# Tuning an antibody against KhpA

The target is the bacterial RNA-binding protein KhpA: MAFKDLVEYLVTSLADHPREVVLTEREEDDTVILELKISTEDLGRIIGKNGNTINAIRTVIQTAASSTKKKVKLDVLS

The starting antibody Fv, with its heavy and light chains each numbered sequentially: VH: QVQLVQSGAEVKKPGASVKVSCKAFGYTFTRYDMHWVRQAPGQGLEWVGWINPNGDRTRYAQKFQGRVTMTRDTSISTAYMELSRLRSDDTAVYYCARLVVSEDHYFNSWGQGTMVTVSS VL: DIQMTQSPSSVSASVGDRVTIACQASQYIDDILNWYQQRPGKAPQLLIYKASNLQSGVPSRFSGSGSGTDFTLTINSLQPEDFATYYCQQMLDLPLTFGGGTKLEIK

Predicted starting complex, target first:
Amino acid sequence: MAFKDLVEYLVTSLADHPREVVLTEREEDDTVILELKISTEDLGRIIGKNGNTINAIRTVIQTAASSTKKKVKLDVLS
Amino acid sequence: QVQLVQSGAEVKKPGASVKVSCKAFGYTFTRYDMHWVRQAPGQGLEWVGWINPNGDRTRYAQKFQGRVTMTRDTSISTAYMELSRLRSDDTAVYYCARLVVSEDHYFNSWGQGTMVTVSS
Amino acid sequence: DIQMTQSPSSVSASVGDRVTIACQASQYIDDILNWYQQRPGKAPQLLIYKASNLQSGVPSRFSGSGSGTDFTLTINSLQPEDFATYYCQQMLDLPLTFGGGTKLEIK
Repeated sequence: MAFKDLVEYLVTSLADHPREVVLTEREEDDTVILELKISTEDLGRIIGKNGNTINAIRTVIQTAASSTKKKVKLDVLS
Repeated sequence: QVQLVQSGAEVKKPGASVKVSCKAFGYTFTRYDMHWVRQAPGQGLEWVGWINPNGDRTRYAQKFQGRVTMTRDTSISTAYMELSRLRSDDTAVYYCARLVVSEDHYFNSWGQGTMVTVSS
Repeated sequence: DIQMTQSPSSVSASVGDRVTIACQASQYIDDILNWYQQRPGKAPQLLIYKASNLQSGVPSRFSGSGSGTDFTLTINSLQPEDFATYYCQQMLDLPLTFGGGTKLEIK
């Protein structure tokens, strides 16, 4: 899925431990769920101050999804 | 089903070292971090440190830097915390804990605790 | 480091009361905050994860709310078994940090 590749690229570019980034994709109804597992040491970096980084990533993905009529959810776990 | 079983209580003199073990059951040990948290009698919870799944990276609270070493042996699903140059204010219950940040999975398990008493 | 300020440090309440415990982070932690209950002589037990999600097996009288820096744990209709100490904990960044605890005493 194009959304998965985009998220993976952005996160691995930001992470101090890019080899520990694992992104899985599943679909429930019209919603694509991206589960992003990252190093515990990278969680704060990926979230960013005041959530700015993760919310920017979510905004880009949600904007891209509007043209496809699918909802996209990004779940972060470490 | 998940269970963390810690070694027994220890009584130590100041200047000695203690090594606490934490054996994991019921989950894939190599996929998850291990945290160590202590609690002095009548006091709050204090994070001591963390070791990553592979055991090649550790992070310690500043006050323990240079005195604590965390390791893990994946062949027996066991994590270790060693604290050196003990002093009386190291008297506490030491917990190992698997603490996972997740929206969908709720993996938060604590060992039973190991009392370490440091006294002359 | 992210400091967690928890208030009150203790509270005395009667069975049936509503109790609210506050936790404030020194910086943004999204909703990555847990609440624990600790009974005397026992390890902490998770009550609430990610600010508002009730752990399986925890009574529905417990609830959590908040995001960003300000969080609350609410106990509705306090029961005798709720005598314990409660801790908040952020999990956004290492070192993990806990609030100072709130000791709940039943009148």

Every structure and outcome here comes from computational prediction, not from measurement.

## 1. Light M91L

Which way does light M91L move binding? Predicted binding improves. Methionine and leucine both only graze target L43 from this spot in CDR-L3, so the contacts don't explain the gain. The mutant becomes the parent sequence, on which the next replacements are made.

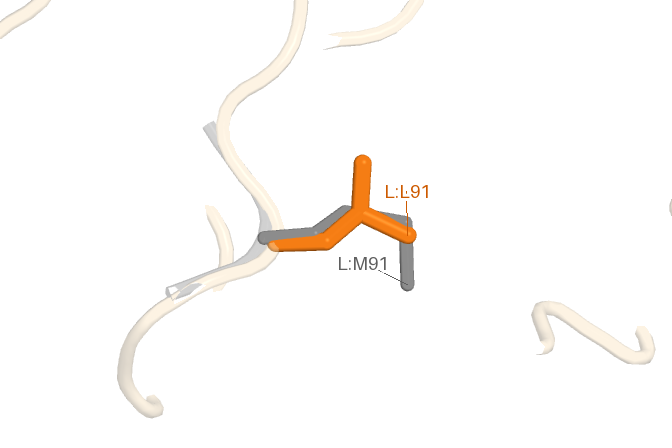
Light M91L, old side chain gray and new orange, with no target residue (blue in other close-ups) near enough to draw. These views use one predicted model apiece and draw its polar contacts as dashes; some don't hold up in repeat predictions, and the text doesn't count them.

## 2. Heavy D33N + light Y28S

Does heavy D33N + light Y28S weaken or strengthen the association? It weakens it sharply in the model. Heavy N33 keeps the hydrogen bond to target T40, while light S28 trades the ring's packing against target N50 for a hydrogen bond. New salt bridges form elsewhere, but heavy V101 loses a hydrogen bond to target S78. Either replacement could be responsible, and neither is kept.

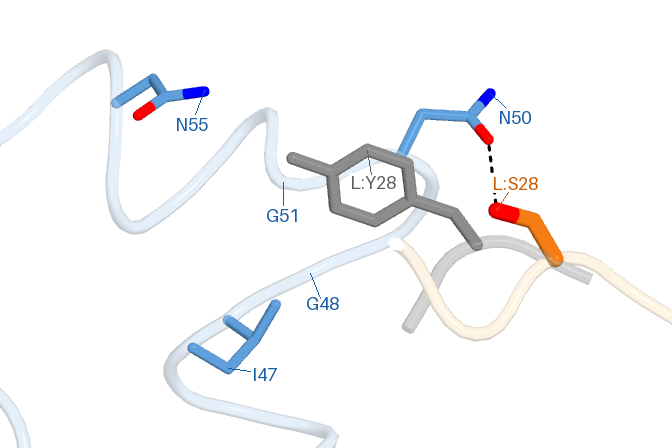
Light Y28S beside target I47, N50 and G51.

## 3. Heavy E103T

How does heavy E103T rate as a change to binding? Beneficial, by prediction. The CDR-H3 glutamate presses against target D75, another negative charge, whereas neutral threonine lightly brushes target E35, D75 and L77. Relief of repulsion is a plausible reason. Elsewhere, heavy V101 settles against target L77 and light D30 gains a salt bridge to target R58. The replacement joins the parent sequence.

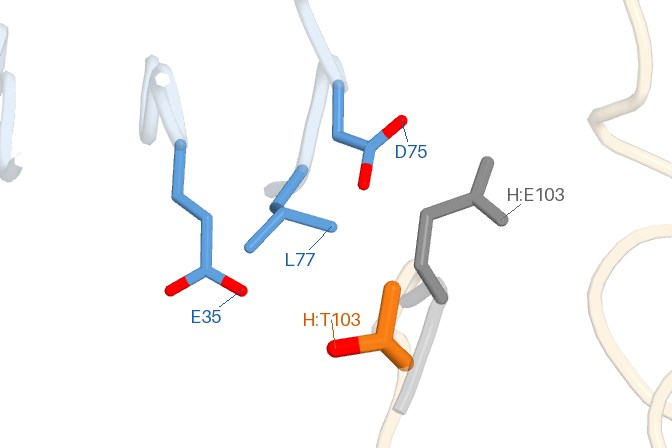
Heavy E103T with target E35, D75 and L77.

## 4. Heavy S102T

Does the heavy S102T mutant hold the target more tightly? Seemingly not; its predicted grip loosens greatly. Serine and threonine alike make only glancing contact with target L77, leaving the large drop unexplained. The parent sequence keeps its CDR-H3 serine.

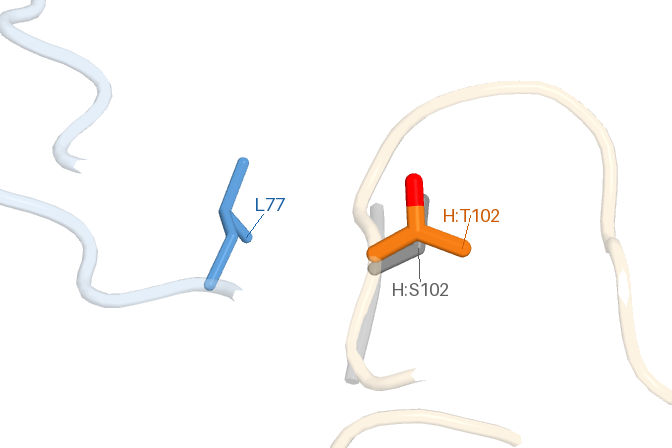
Heavy S102T beside target L77.

## 5. Heavy R57N

In which direction does heavy R57N shift binding? Predicted binding deteriorates. This CDR-H2 arginine lies against target H17 and E41 and forms salt bridges with target E20 and E41. Asparagine offers only a hydrogen bond to E41, and probably lacks the charge and reach these acidic residues favor. Arginine stays.

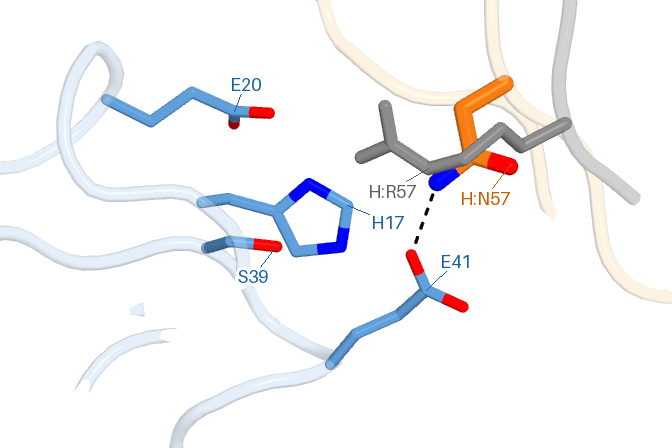
Heavy R57N among target H17, E20, S39 and E41.

## 6. Heavy R57H

Is the association weaker or stronger with heavy R57H? Weaker, as modelled. Histidine rests against target E41 and hydrogen-bonds to it, but arginine's salt bridges and its contact with target H17 are gone. This again suggests a need for a long, positively charged side chain, and the mutant is dropped.

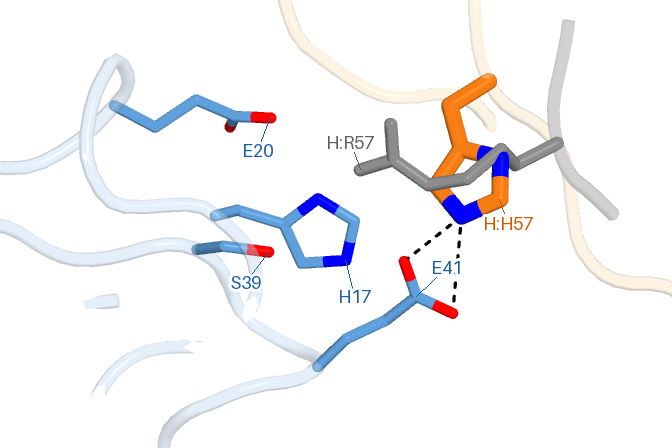
Heavy R57H among target H17, E20, S39 and E41.

## 7. Heavy S102M

What is the verdict on heavy S102M? It is expected to harm binding. Despite its length, methionine only skims target L77, as serine does. Neighboring heavy T103 actually gains packing against L77, so the contacts offer no clear cause. The parent sequence stands.

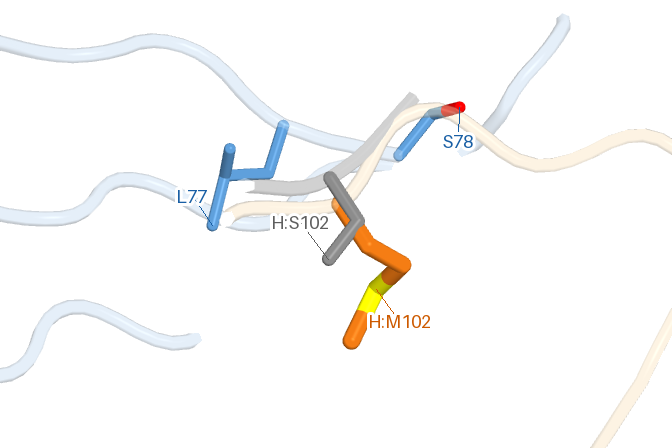
Heavy S102M near target L77 and S78.

## 8. Light Y28F + D93L

Does light Y28F + D93L tighten the hold? Apparently not; the computed grip loosens. In CDR-L1, phenylalanine keeps tyrosine's packing against target N50 and G51 but loses target I47, which light I32 picks up. In CDR-L3, the aspartate has no lasting target contact, and leucine just grazes target G44. The loss can't be assigned to either replacement, and both are discarded.

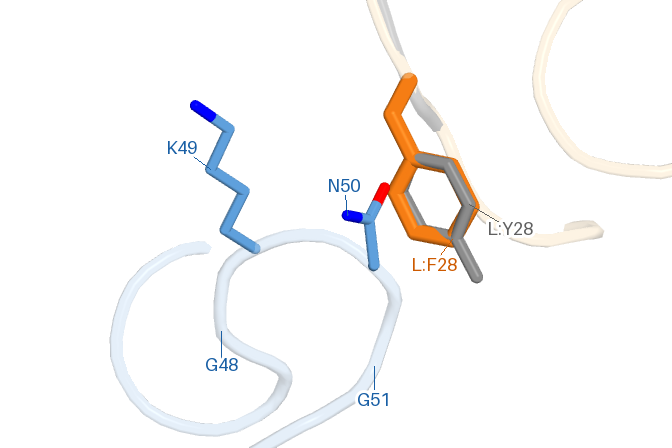
Light Y28F near target N50 and G51, with the old binder laid onto the new pose.

## 9. Heavy F107G + light D30E

Which way does binding go with heavy F107G + light D30E? It improves in the prediction. Heavy position 107, in CDR-H3, has no consistent target contact before or after. Light E30 keeps the salt bridge to target R58 but gives up aspartate's packing against target I47.

Meanwhile, light I32 meets I47, heavy T103 meets target D75, and light K50 loses its hydrogen bond to the backbone of target V76. The longer glutamate may let CDR-L1 sit differently, or glycine may relax CDR-H3, but neither is tested alone. Both enter the parent sequence.

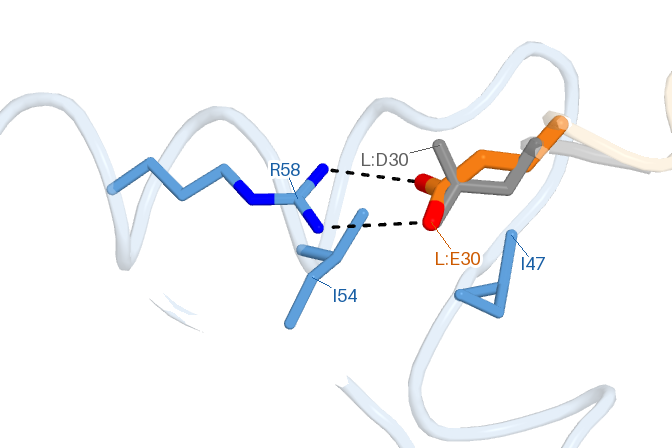
Light D30E with target I47, I54 and R58.

## 10. Heavy R31E

Does heavy R31E weaken or strengthen the association? Neither, according to the model. The CDR-H1 arginine makes no stable target contact, and glutamate scarcely reaches target K37. The position seems too peripheral for a charge reversal to matter, and the parent sequence is unchanged.

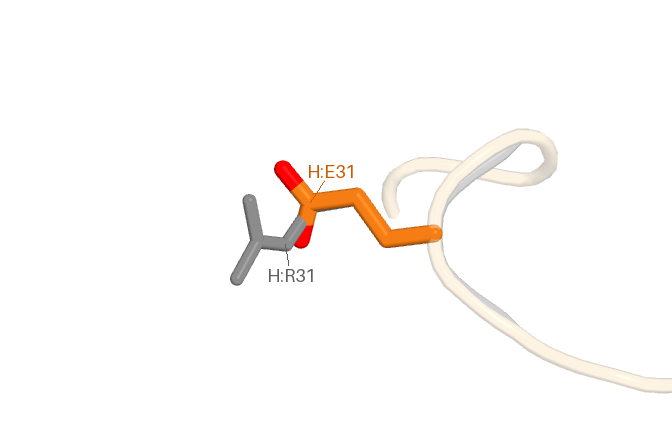
Heavy R31E, with no target residue close enough to draw.

## 11. Heavy T103S

How does heavy T103S rate? Most likely neutral for predicted binding. In the current parent sequence, threonine hydrogen-bonds to target E35 and lies against target D75 and L77. Serine keeps the bond and the L77 contact, suggesting that the hydroxyl matters more than the methyl group. Threonine is retained.

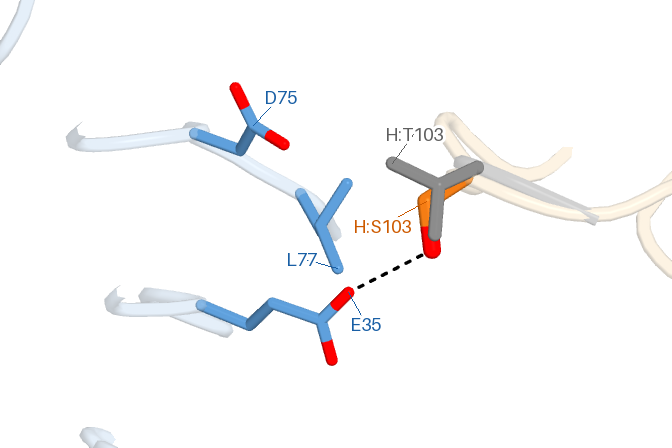
Heavy T103S with target E35, D75 and L77.

## 12. Heavy Y106R

Does the heavy Y106R mutant hold on more tightly? Seemingly not; its modelled grip stays similar. Neither side chain steadily engages the target from this CDR-H3 position, which may be why such different chemistry is tolerated. The replacement is not kept.

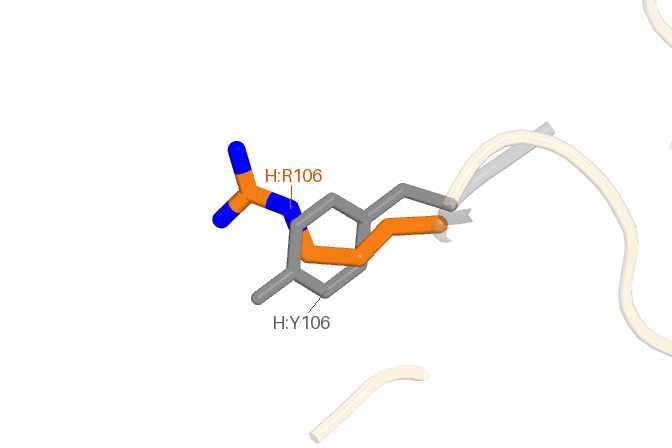
Heavy Y106R, with no target residue near enough to show.

## 13. Heavy W50K

Where does heavy W50K take binding? Downward, in the prediction. The CDR-H2 tryptophan covers target T40 and E41. Lysine stays against E41 and adds a salt bridge to it, but loses T40. The broad ring appears to be worth more than another positive charge near a glutamate already paired with heavy R57 and R59. Tryptophan stays.

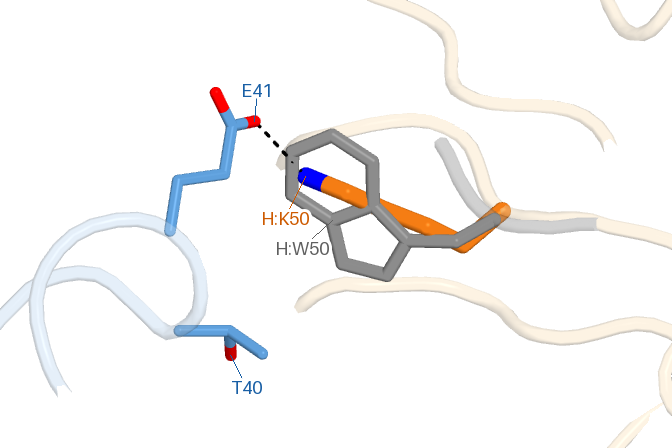
Heavy W50K beside target T40 and E41.

## 14. Heavy Y106R + light I32L

Is the association weaker or stronger with heavy Y106R + light I32L? It is computed to be about the same. Heavy position 106 again has no lasting target contact. In CDR-L1, isoleucine sits against target I47, while leucine only brushes target I47 and V76. Since Y106R alone is neutral, leucine looks like an acceptable substitute. The parent sequence stands.

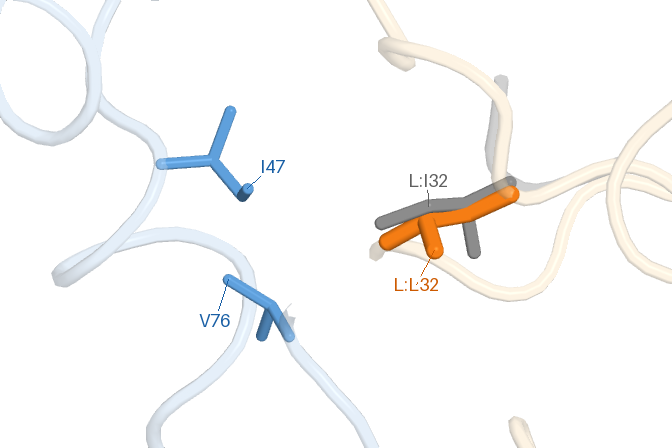
Light I32L near target I47 and V76.

## 15. Light I32N

What is the verdict on light I32N? Very harmful to predicted binding. Isoleucine's packing against target I47 gives way to faint contact with target L43, I47 and V76. Because leucine is tolerated even with loose contact, the likelier problem is a polar amide among hydrophobic side chains. Hydrogen bonds from heavy V101 to target S78 and heavy T103 to target E35 also disappear. Isoleucine is retained.

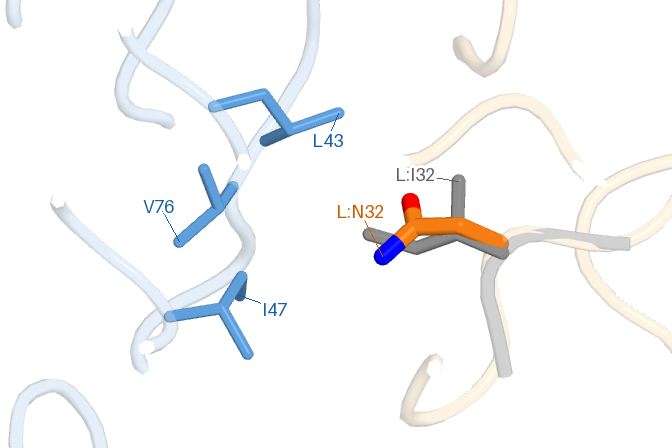
Light I32N among target L43, I47 and V76.

## 16. Heavy S102T on the updated parent sequence

Does heavy S102T tighten the hold now that heavy F107G + light D30E is in place? Apparently not; the predicted grip stays similar, and serine stays. Both residues again just graze target L77. The same replacement is very costly in mutant 4, so its effect seems to depend on the surrounding sequence in a way these contacts don't reveal.

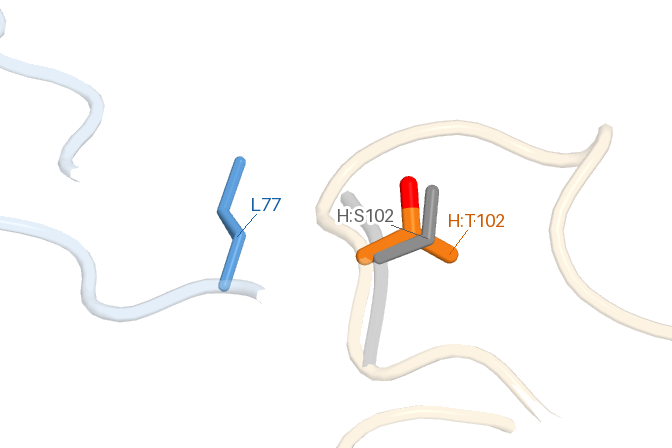
Heavy S102T next to target L77.

## 17. Heavy L99H + light E30F

Which way does heavy L99H + light E30F move binding? Predicted binding deteriorates badly. Light F30 lies against target I47, N50 and G51 but forfeits the salt bridge to target R58. In CDR-H3, histidine skims target S78 where leucine has no stable contact, and heavy V101 loses its packing against target L77 and S78, along with a hydrogen bond to S78. Either disruption could explain the drop, and neither replacement is kept.

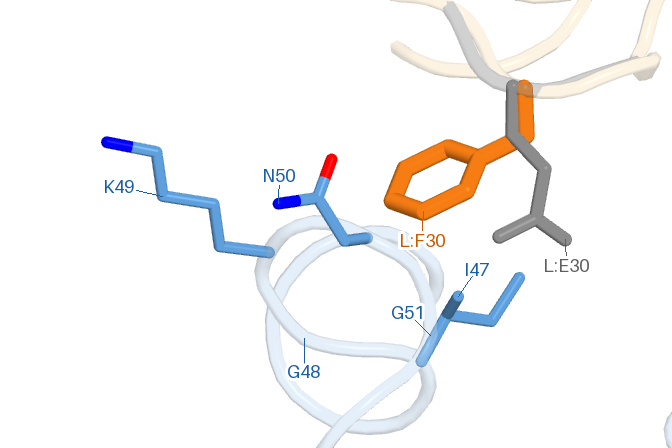
Light E30F near target I47, N50 and G51, with the old binder laid onto the new pose.

## What KhpA wants from a binder

The best design is mutant 9, which carries heavy E103T + F107G and light D30E + M91L. It is predicted to bind far better than the starting antibody, with a confidently modelled interface.

Its sequence is: VH: QVQLVQSGAEVKKPGASVKVSCKAFGYTFTRYDMHWVRQAPGQGLEWVGWINPNGDRTRYAQKFQGRVTMTRDTSISTAYMELSRLRSDDTAVYYCARLVVSTDHYGNSWGQGTMVTVSS VL: DIQMTQSPSSVSASVGDRVTIACQASQYIEDILNWYQQRPGKAPQLLIYKASNLQSGVPSRFSGSGSGTDFTLTINSLQPEDFATYYCQQLLDLPLTFGGGTKLEIK

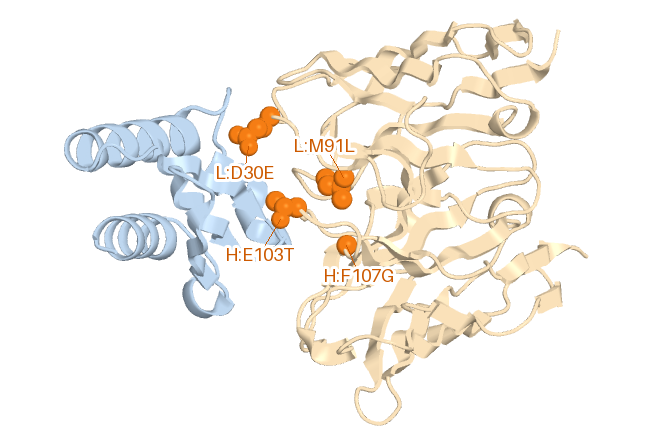
The final complex, target pale blue and binder pale orange, with side chains that differ from the start as orange spheres.

Around target E20, T40 and E41, the predictions favor long positive side chains and a broad aromatic ring. Heavy R57 and R59 supply the salt bridges, heavy W50 and light L94 the packing, and heavy D33 a hydrogen bond to T40.

Along the helical stretch at target L43, G44 and I47, they favor hydrophobic residues: light L92, and isoleucine or leucine at light 32. Nearby, light Y28 lies against target I47, N50 and G51, and acidic light E30 pairs with target R58, though both positions are only changed in paired replacements. Leucine is preferred to methionine at light 91, for no visible reason.

Facing the strands that bear target E35, D75 and L77, the predictions favor a small, neutral, hydroxyl-bearing residue at heavy 103, with heavy V101 resting on L77 and bonding backbone to backbone with target S78.

Heavy 31 and 106 tolerate the replacements tried. The predictions argue against glutamate at heavy 103, polar asparagine at light 32, shorter neutral residues at heavy 57 and lysine at heavy 50. Heavy S102 is safest left alone: even a residue that hardly meets the target can be costly to change.